# Design review: a nanobody against a PurM-like domain

This site posed a problem of mixed chemistry: an acidic loop lay beside a helical surface carrying both nonpolar patches and charges of either sign. A binder had to cover the nonpolar parts while accommodating the charges around them. The target was a PurM-like N-terminal domain-containing protein from Bilateria. Nothing was assayed, and all structures and binding effects here are model predictions.

Target sequence: MPRIGIGMDSCVIPLRHGGLSLVQTTDFFYPLVDDPYMMGRIACANVLSDLYAMGITECDNMLMLLSVSQRMTEKERDKVVPLMIRGFKDAAEEGGTSVTGGQTVVNPWIIIGGVATVVCQPNEFIM

Starting nanobody: QVQLQESGGGLVQPGGSLRLSCAASGTLANIYLIGWYRQAPGKERELVASIYSDDDTDYAESVEGRFTISRDNVKNTLYLQMNSLKPEDTAMYYCRDKITGSWGQGTQVTVSS

A model of the two together, with the target as the first chain:
């Protein structure tokens, strides 16, 4: 089946094997709260919610995407970034998945988000 | 987003003191990292001082020993006590939530005889 993509919250790719599909979503956010730990938790929950909206209750892995502010000093980044990452990782674990990778870049703004991926049967999701 | 409003700027003689205030519209205690910046005419904004939610602080070398950043979470107010002011401290002073990136409107400090 062709890929179902642009303009949708989630991507569904029929796999070549076993009648399975890969479902994948990505999202990212400006800071919604002033607490970096809670910011990480909220970002993870929001990414996972795109799977939940499709009726999917399982997630096989997540990647974390993080942009940190160039206006922070090195000491400030060293204190803030681990909290954001821990919040995201904690929320992923509570959601039954784990963060298995990600990328951090430096930009004018903090942006936080991720990718959630699951392989499932077509009858396990709703479009 | 928490909104920030500075006050307490003014004209002061060299060697004098001023105390700047930054009122937060929300709960200051929830802001993990907040600080003061300043911008002199023709220059870029530069960091002056930062304070974490656990009251750890950092200062620019140019103000260390003269300026003190502090926070009062009951009053939801950030302060910058500025002592031994020099003409080089003349600038528009801004507070900033360094997590969300929100800026206040600024308050002018002029050090001149």
């Amino acid at each position: 089946m062709p890929r179902i993509g642009i303009g949708m919250d989630s991507c569904v790719i029929p796999l070549r094997h076993g009648g399975l599909s890969l479902v994948q979503t990505t999202d990212f956010f400006y800071p919604l709260v002033d607490d970096p730990y809670m910011m990480g938790r909220i970002a993870c929950a929001n990414v996972l919610s795109d799977l939940y909206a499709m009726g999917i209750t399982e997630c096989d892995n997540m990647l974390m995407l993080l942009s940190v502010s160039q206006r922070m000093t090195e000491k400030e980044r060293d204190k803030v970034v681990p909290l954001m990452i821990r919040g995201f990782k904690d929320a992923a674990e509570e959601g039954g998945t784990s963060v298995t990778g990600g990328q951090t870049v430096v930009n004018p703004w903090i942006i936080i988000g991720g990718v959630a991926t699951v392989v499932c049967q077509p009858n396990e999701f709703i479009m | 987003q928490v909104q920030l409003q500075e006050s307490g700027g003014g004209l002061v003689q060299p060697g004098g003191s001023l105390r700047l205030s930054c009122a937060a519209s929300g709960t200051l205690a929830n802001i993990y990292l907040i600080g003061w910046y300043r911008q002199a005419p023709g220059k870029e904004r530069e960091l002056v001082a930062s304070i974490y939610s656990d009251d750890d602080t950092d200062y620019a070398e140019s103000v260390e020993g003269r300026f003190t950043i502090s926070r009062d979470n009951v009053k939801n107010t950030l302060y910058l006590q500025m002592n031994s002011l020099k003409p080089e401290d003349t600038a528009m002073y801004y507070c900033r939530d360094k997590i969300t990136g929100s800026w206040g409107q600024g308050t002018q400090v002029t050090v001149s005889s």

Numbering runs sequentially along each chain rather than following an antibody scheme. Each mutant was built on and compared with the reference, the best design up to that point.

## The D34 loop and neighboring helices

Next to the starting reference, the I31->Y/T100->L mutant was predicted to bind worse. Binder I31 in CDR1 and T100 in CDR3 had both rested against target D34. Y31 made a backbone hydrogen bond there instead, and L100 extended to target P31 and V33. These contacts did not explain the loss, and the reference stayed.

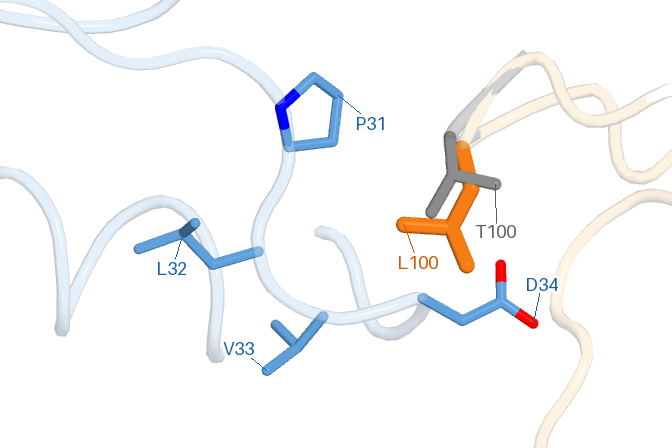
T100->L beside target P31, L32, V33 and D34, with the old side chain gray, the new one orange and target residues blue. Here and below, any dashes link polar atoms that lie close in one sampled model; some don't hold up in repeat predictions, and the text doesn't count them.

Per the model, Y32->A/K98->H probably impaired recognition severely. Binder Y32 had covered target P36, V80 and L83 while its backbone hydrogen-bonded to that of D34, and K98 in CDR3 had formed a salt bridge with target E76. The mutant could not be placed reliably. Losing either the ring or the dependable positive charge might have been responsible.

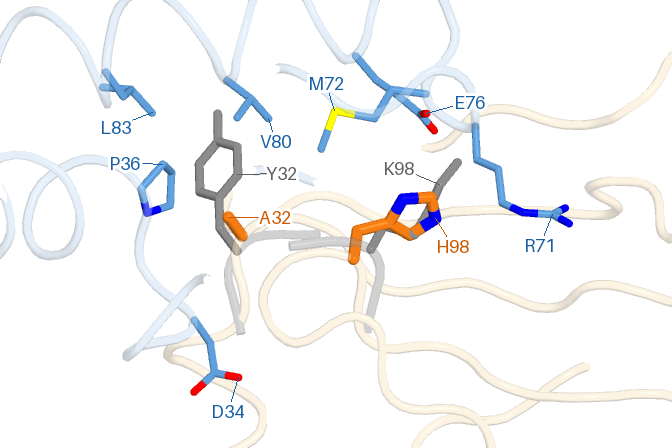
Y32->A/K98->H laid onto the earlier design's pose, near target D34, P36, E76, V80 and L83.

There was reason to expect that Y32->L/I99->K made binding far weaker. Again, no convincing complex emerged. Leucine lacked the ring's broad face, while lysine put a charge where binder I99 had touched target D34 and the nonpolar V80. Their effects could not be separated.

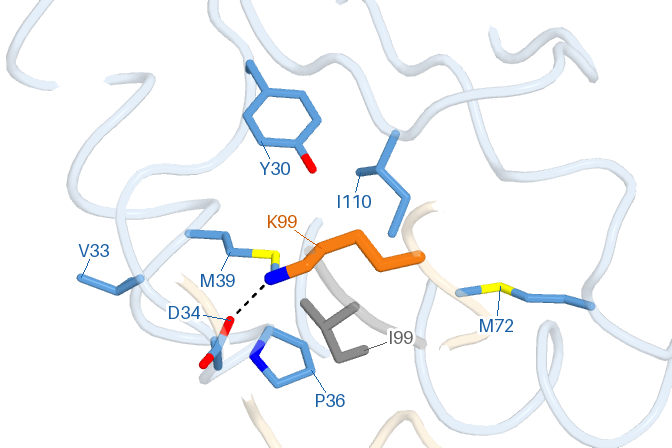
I99->K among target V33, D34, P36, M39 and I110.

## CDR2 and the charged helix face

As a variant of the reference, Y52->Q/D56->E was a much weaker predicted binder. Binder Y52 had lain across target K75, E76 and K79, and D56 had paired with both lysines. The mutant's position was uncertain, but glutamine plausibly offered too little flat surface, or the longer acid fitted poorly between the lysines.

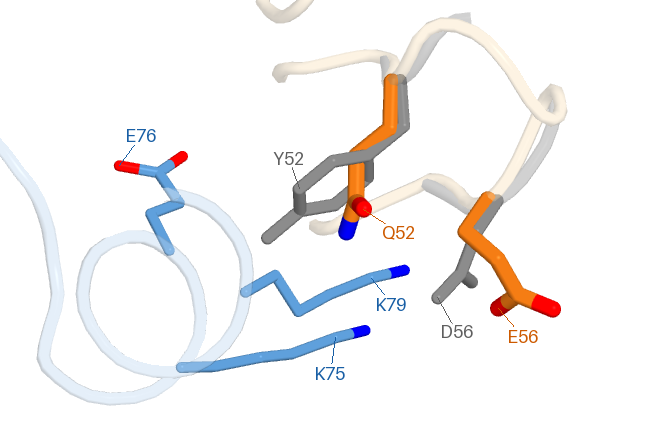
Y52->Q/D56->E superimposed on the earlier design's pose, beside target K75, E76 and K79.

With T57->M in the binder, predicted binding stayed about level. Both residues only grazed target K75, suggesting that this side chain had little to engage. The reference kept threonine.

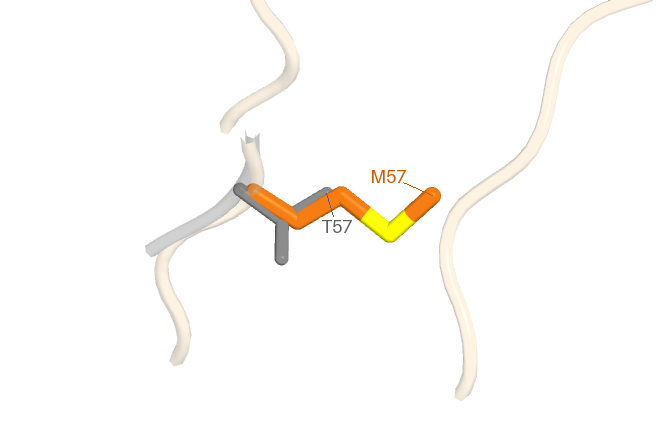
T57->M, with no target residue near enough to be drawn.

Relative to the reference, S50->K/K98->T made the modelled interaction far weaker. Binder S50 had hydrogen-bonded to target E76, alongside the K98 salt bridge. No trustworthy binding geometry remained. Lysine at 50 apparently could not stand in for the one at 98, and its bulk may itself have interfered.

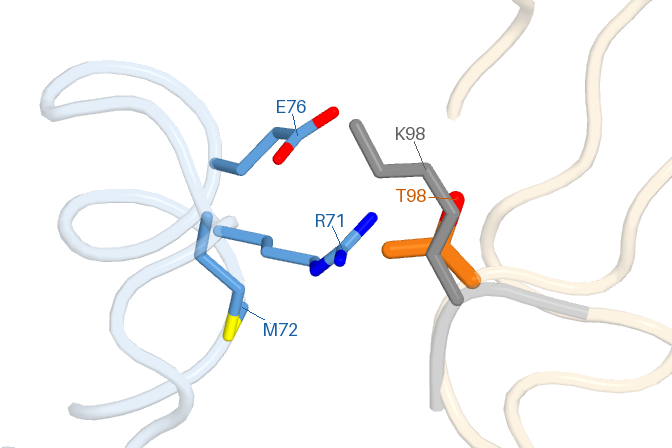
K98->T near target R71, M72 and E76.

## CDR1 and CDR3 at the loop and helix

Compared with the reference, the L33->V mutant was computed to bind worse. Both side chains lay against target E76, and binder Y32 even gained contact with target K79. The shorter, beta-branched valine may have filled the space less well, though the contacts did not establish this.

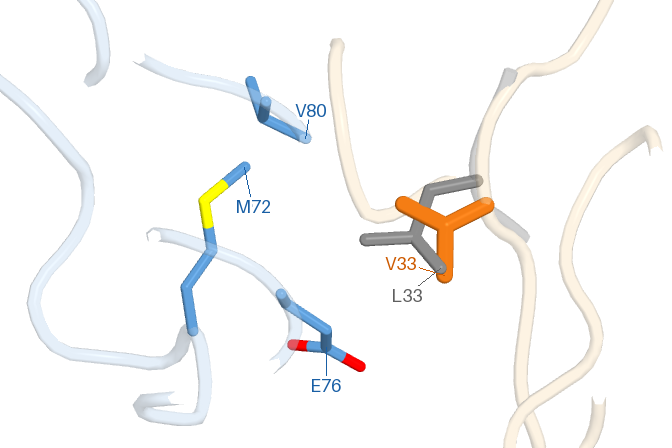
L33->V beside target M72, E76 and V80.

According to the model, I31->H probably impaired recognition. Histidine kept the packing against target D34 and added a hydrogen bond, so the contacts gave no clear cause. An exposed hydrogen bond may not have repaid the cost of displacing water.

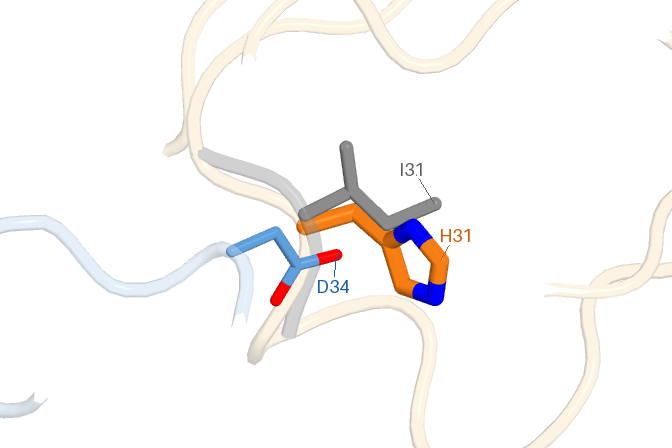
I31->H next to target D34.

There were grounds to expect that D97->A strengthened binding. Binder D97 in CDR3 had placed its negative charge near target D34, which alanine scarcely reached. Binder T100 now hydrogen-bonded to D34 through both backbone and side chain and touched V33, while binder R96 no longer sat near the like-charged target R71. Relieving repulsion probably let CDR3 settle against the loop. This mutant became the reference.

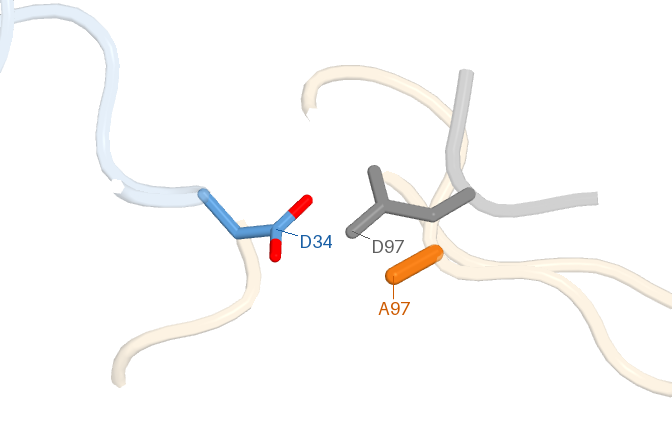
D97->A near target D34.

As a variant of this new reference, T100->L was a weaker predicted binder. Leucine added target L32 to the contacts with P31, V33 and D34 and kept the backbone hydrogen bond, but had no hydroxyl to offer D34. Binder Y37 and W103 engaged target R71, but R96 again approached its charge, and binder D54 lost a salt bridge it had formed with target K79. A small polar residue seemed to suit position 100, consistent with the earlier mutant containing L100.

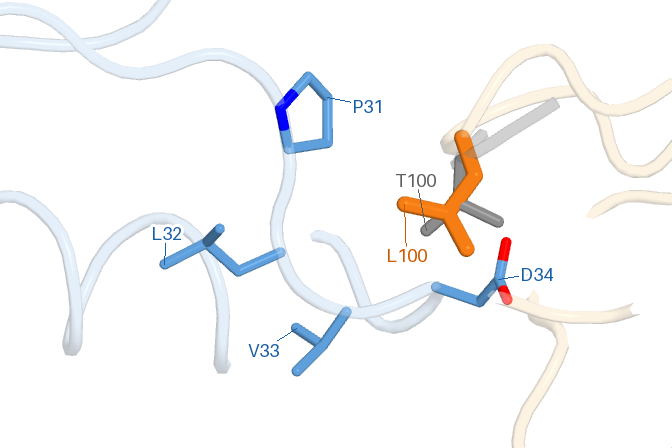
T100->L against target P31, L32, V33 and D34.

## The charged rim

When D58->E was made in CDR2, computed binding hardly moved. The longer acid traded a salt bridge with target K75 for a hydrogen bond and packing with T73, while still touching K75 and lying near the like-charged E76. The exchanges apparently balanced, and aspartate stayed.

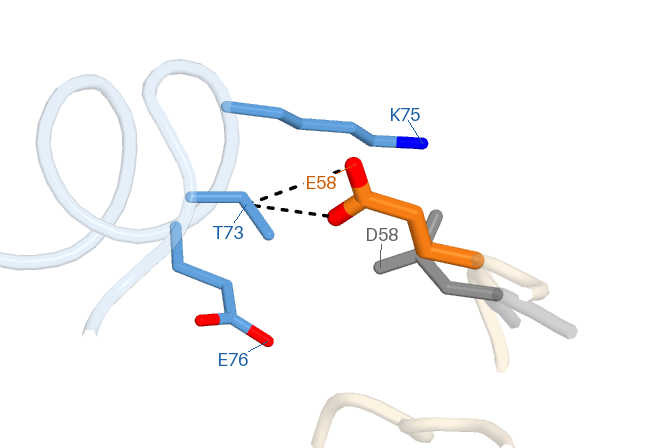
D58->E beside target T73, K75 and E76.

Relative to the reference, I31->L/K98->R weakened the predicted interaction. Binder L31 still touched target D34, and R98 kept the salt bridge to E76. The contacts left the loss unexplained, though shape may have mattered at either position.

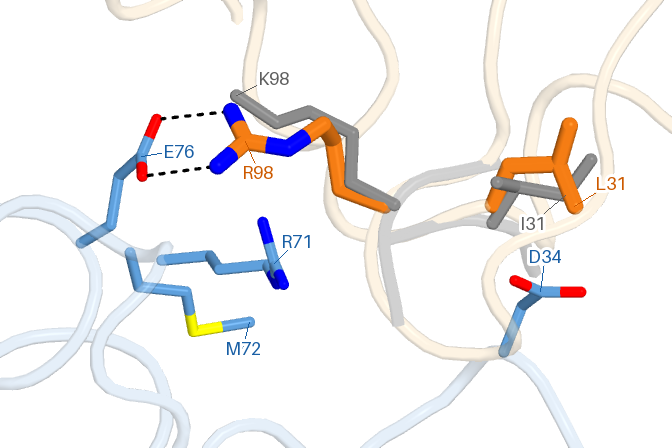
I31->L/K98->R with target D34, R71, M72 and E76.

## The nonpolar patch and its lysine border

Next to the reference, the Y32->V/D54->Q mutant was expected to bind far worse. Valine kept the backbone hydrogen bond to target D34 and the contact with P36, but lost the ring's contacts with K79, V80 and L83. In CDR2, Q54 gave up the salt bridge to target K79 and found no lasting partner. Both losses could have contributed.

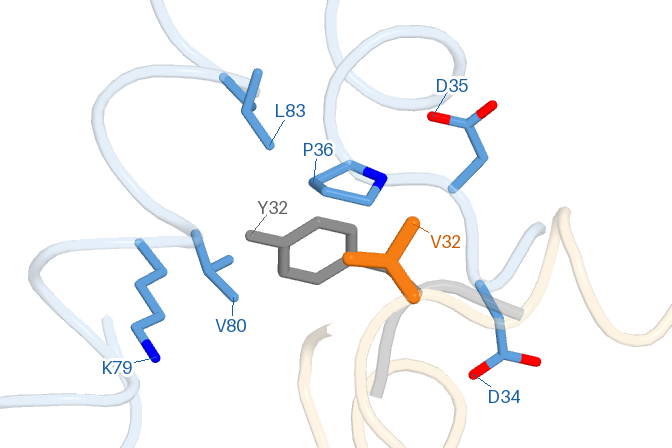
Y32->V among target D34, P36, K79, V80 and L83.

Per the model, D54->G/D58->P probably impaired recognition. The salt bridges from these positions to target K79 and K75 disappeared, neither new residue held a contact, and binder Y52 slipped off K75. Lost charge pairing was a plausible cause, as was altered CDR2 backbone geometry.

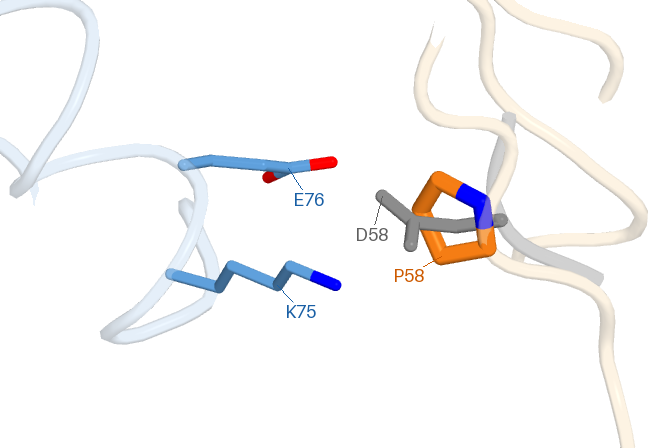
D58->P near target K75 and E76.

There was reason to expect that Y32->K made binding weaker. Lysine preserved the backbone hydrogen bond and lay against target D35 and P36, leaving K79, V80 and L83, while CDR2 contacts shifted modestly. This single replacement suggested that covering the helix mattered more than bringing a positive charge near the acidic loop.

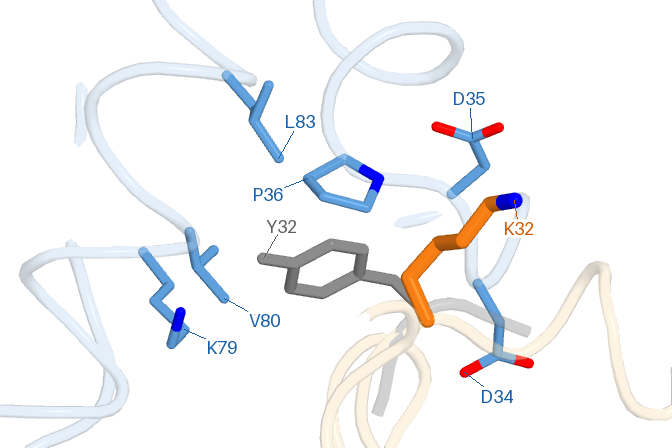
Y32->K among target D34, D35, P36, K79, V80 and L83.

As a variant of the reference, Y32->F/I99->L was a stronger predicted binder. Phenylalanine kept all of tyrosine's contacts, implying that the hydroxyl was dispensable. Leucine still touched target D34, P36 and V80 but exchanged P31 for M39, and binder D56 gained packing on target K79. A better nonpolar fit was plausible, though neither replacement could be credited alone. Both were kept.

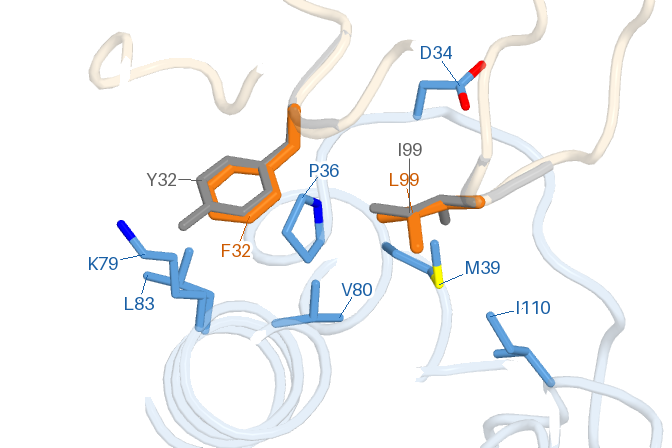
Y32->F/I99->L against target D34, P36, M39, K79, V80 and L83.

## What the target wants

The best design carried Y32->F/D97->A/I99->L. It was predicted to bind better than the start, with a confidently modelled interface.

Final nanobody: QVQLQESGGGLVQPGGSLRLSCAASGTLANIFLIGWYRQAPGKERELVASIYSDDDTDYAESVEGRFTISRDNVKNTLYLQMNSLKPEDTAMYYCRAKLTGSWGQGTQVTVSS

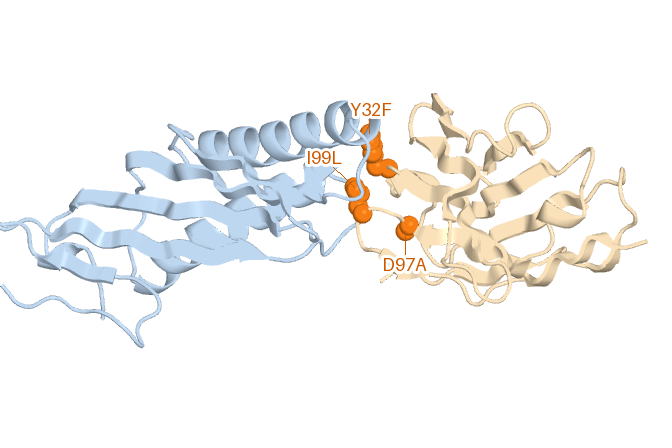
The final complex, with the target pale blue, the binder pale orange and side chains differing from the start as orange spheres.

The predictions favor an aromatic ring at binder position 32 over target P36, V80 and L83, with an aliphatic neighbor at 99. Near target D34, they favor a small neutral residue at 97 and threonine at 100 for hydrogen bonding. They also support retaining binder I31 and L33.

On the charged helix, the favored arrangement has binder Y52 lying across target K75 and K79, acids at 54, 56 and 58 pairing with those lysines, and K98 facing target E76. This evidence is less direct, since it came mostly from paired replacements. Position 57 tolerated methionine, and 58 took either acid.

The predictions argue against an acid at 97, a small or charged residue at 32, leucine at 100 and removal of the salt bridges along the helix. An added contact was not, by itself, a sign of better predicted binding.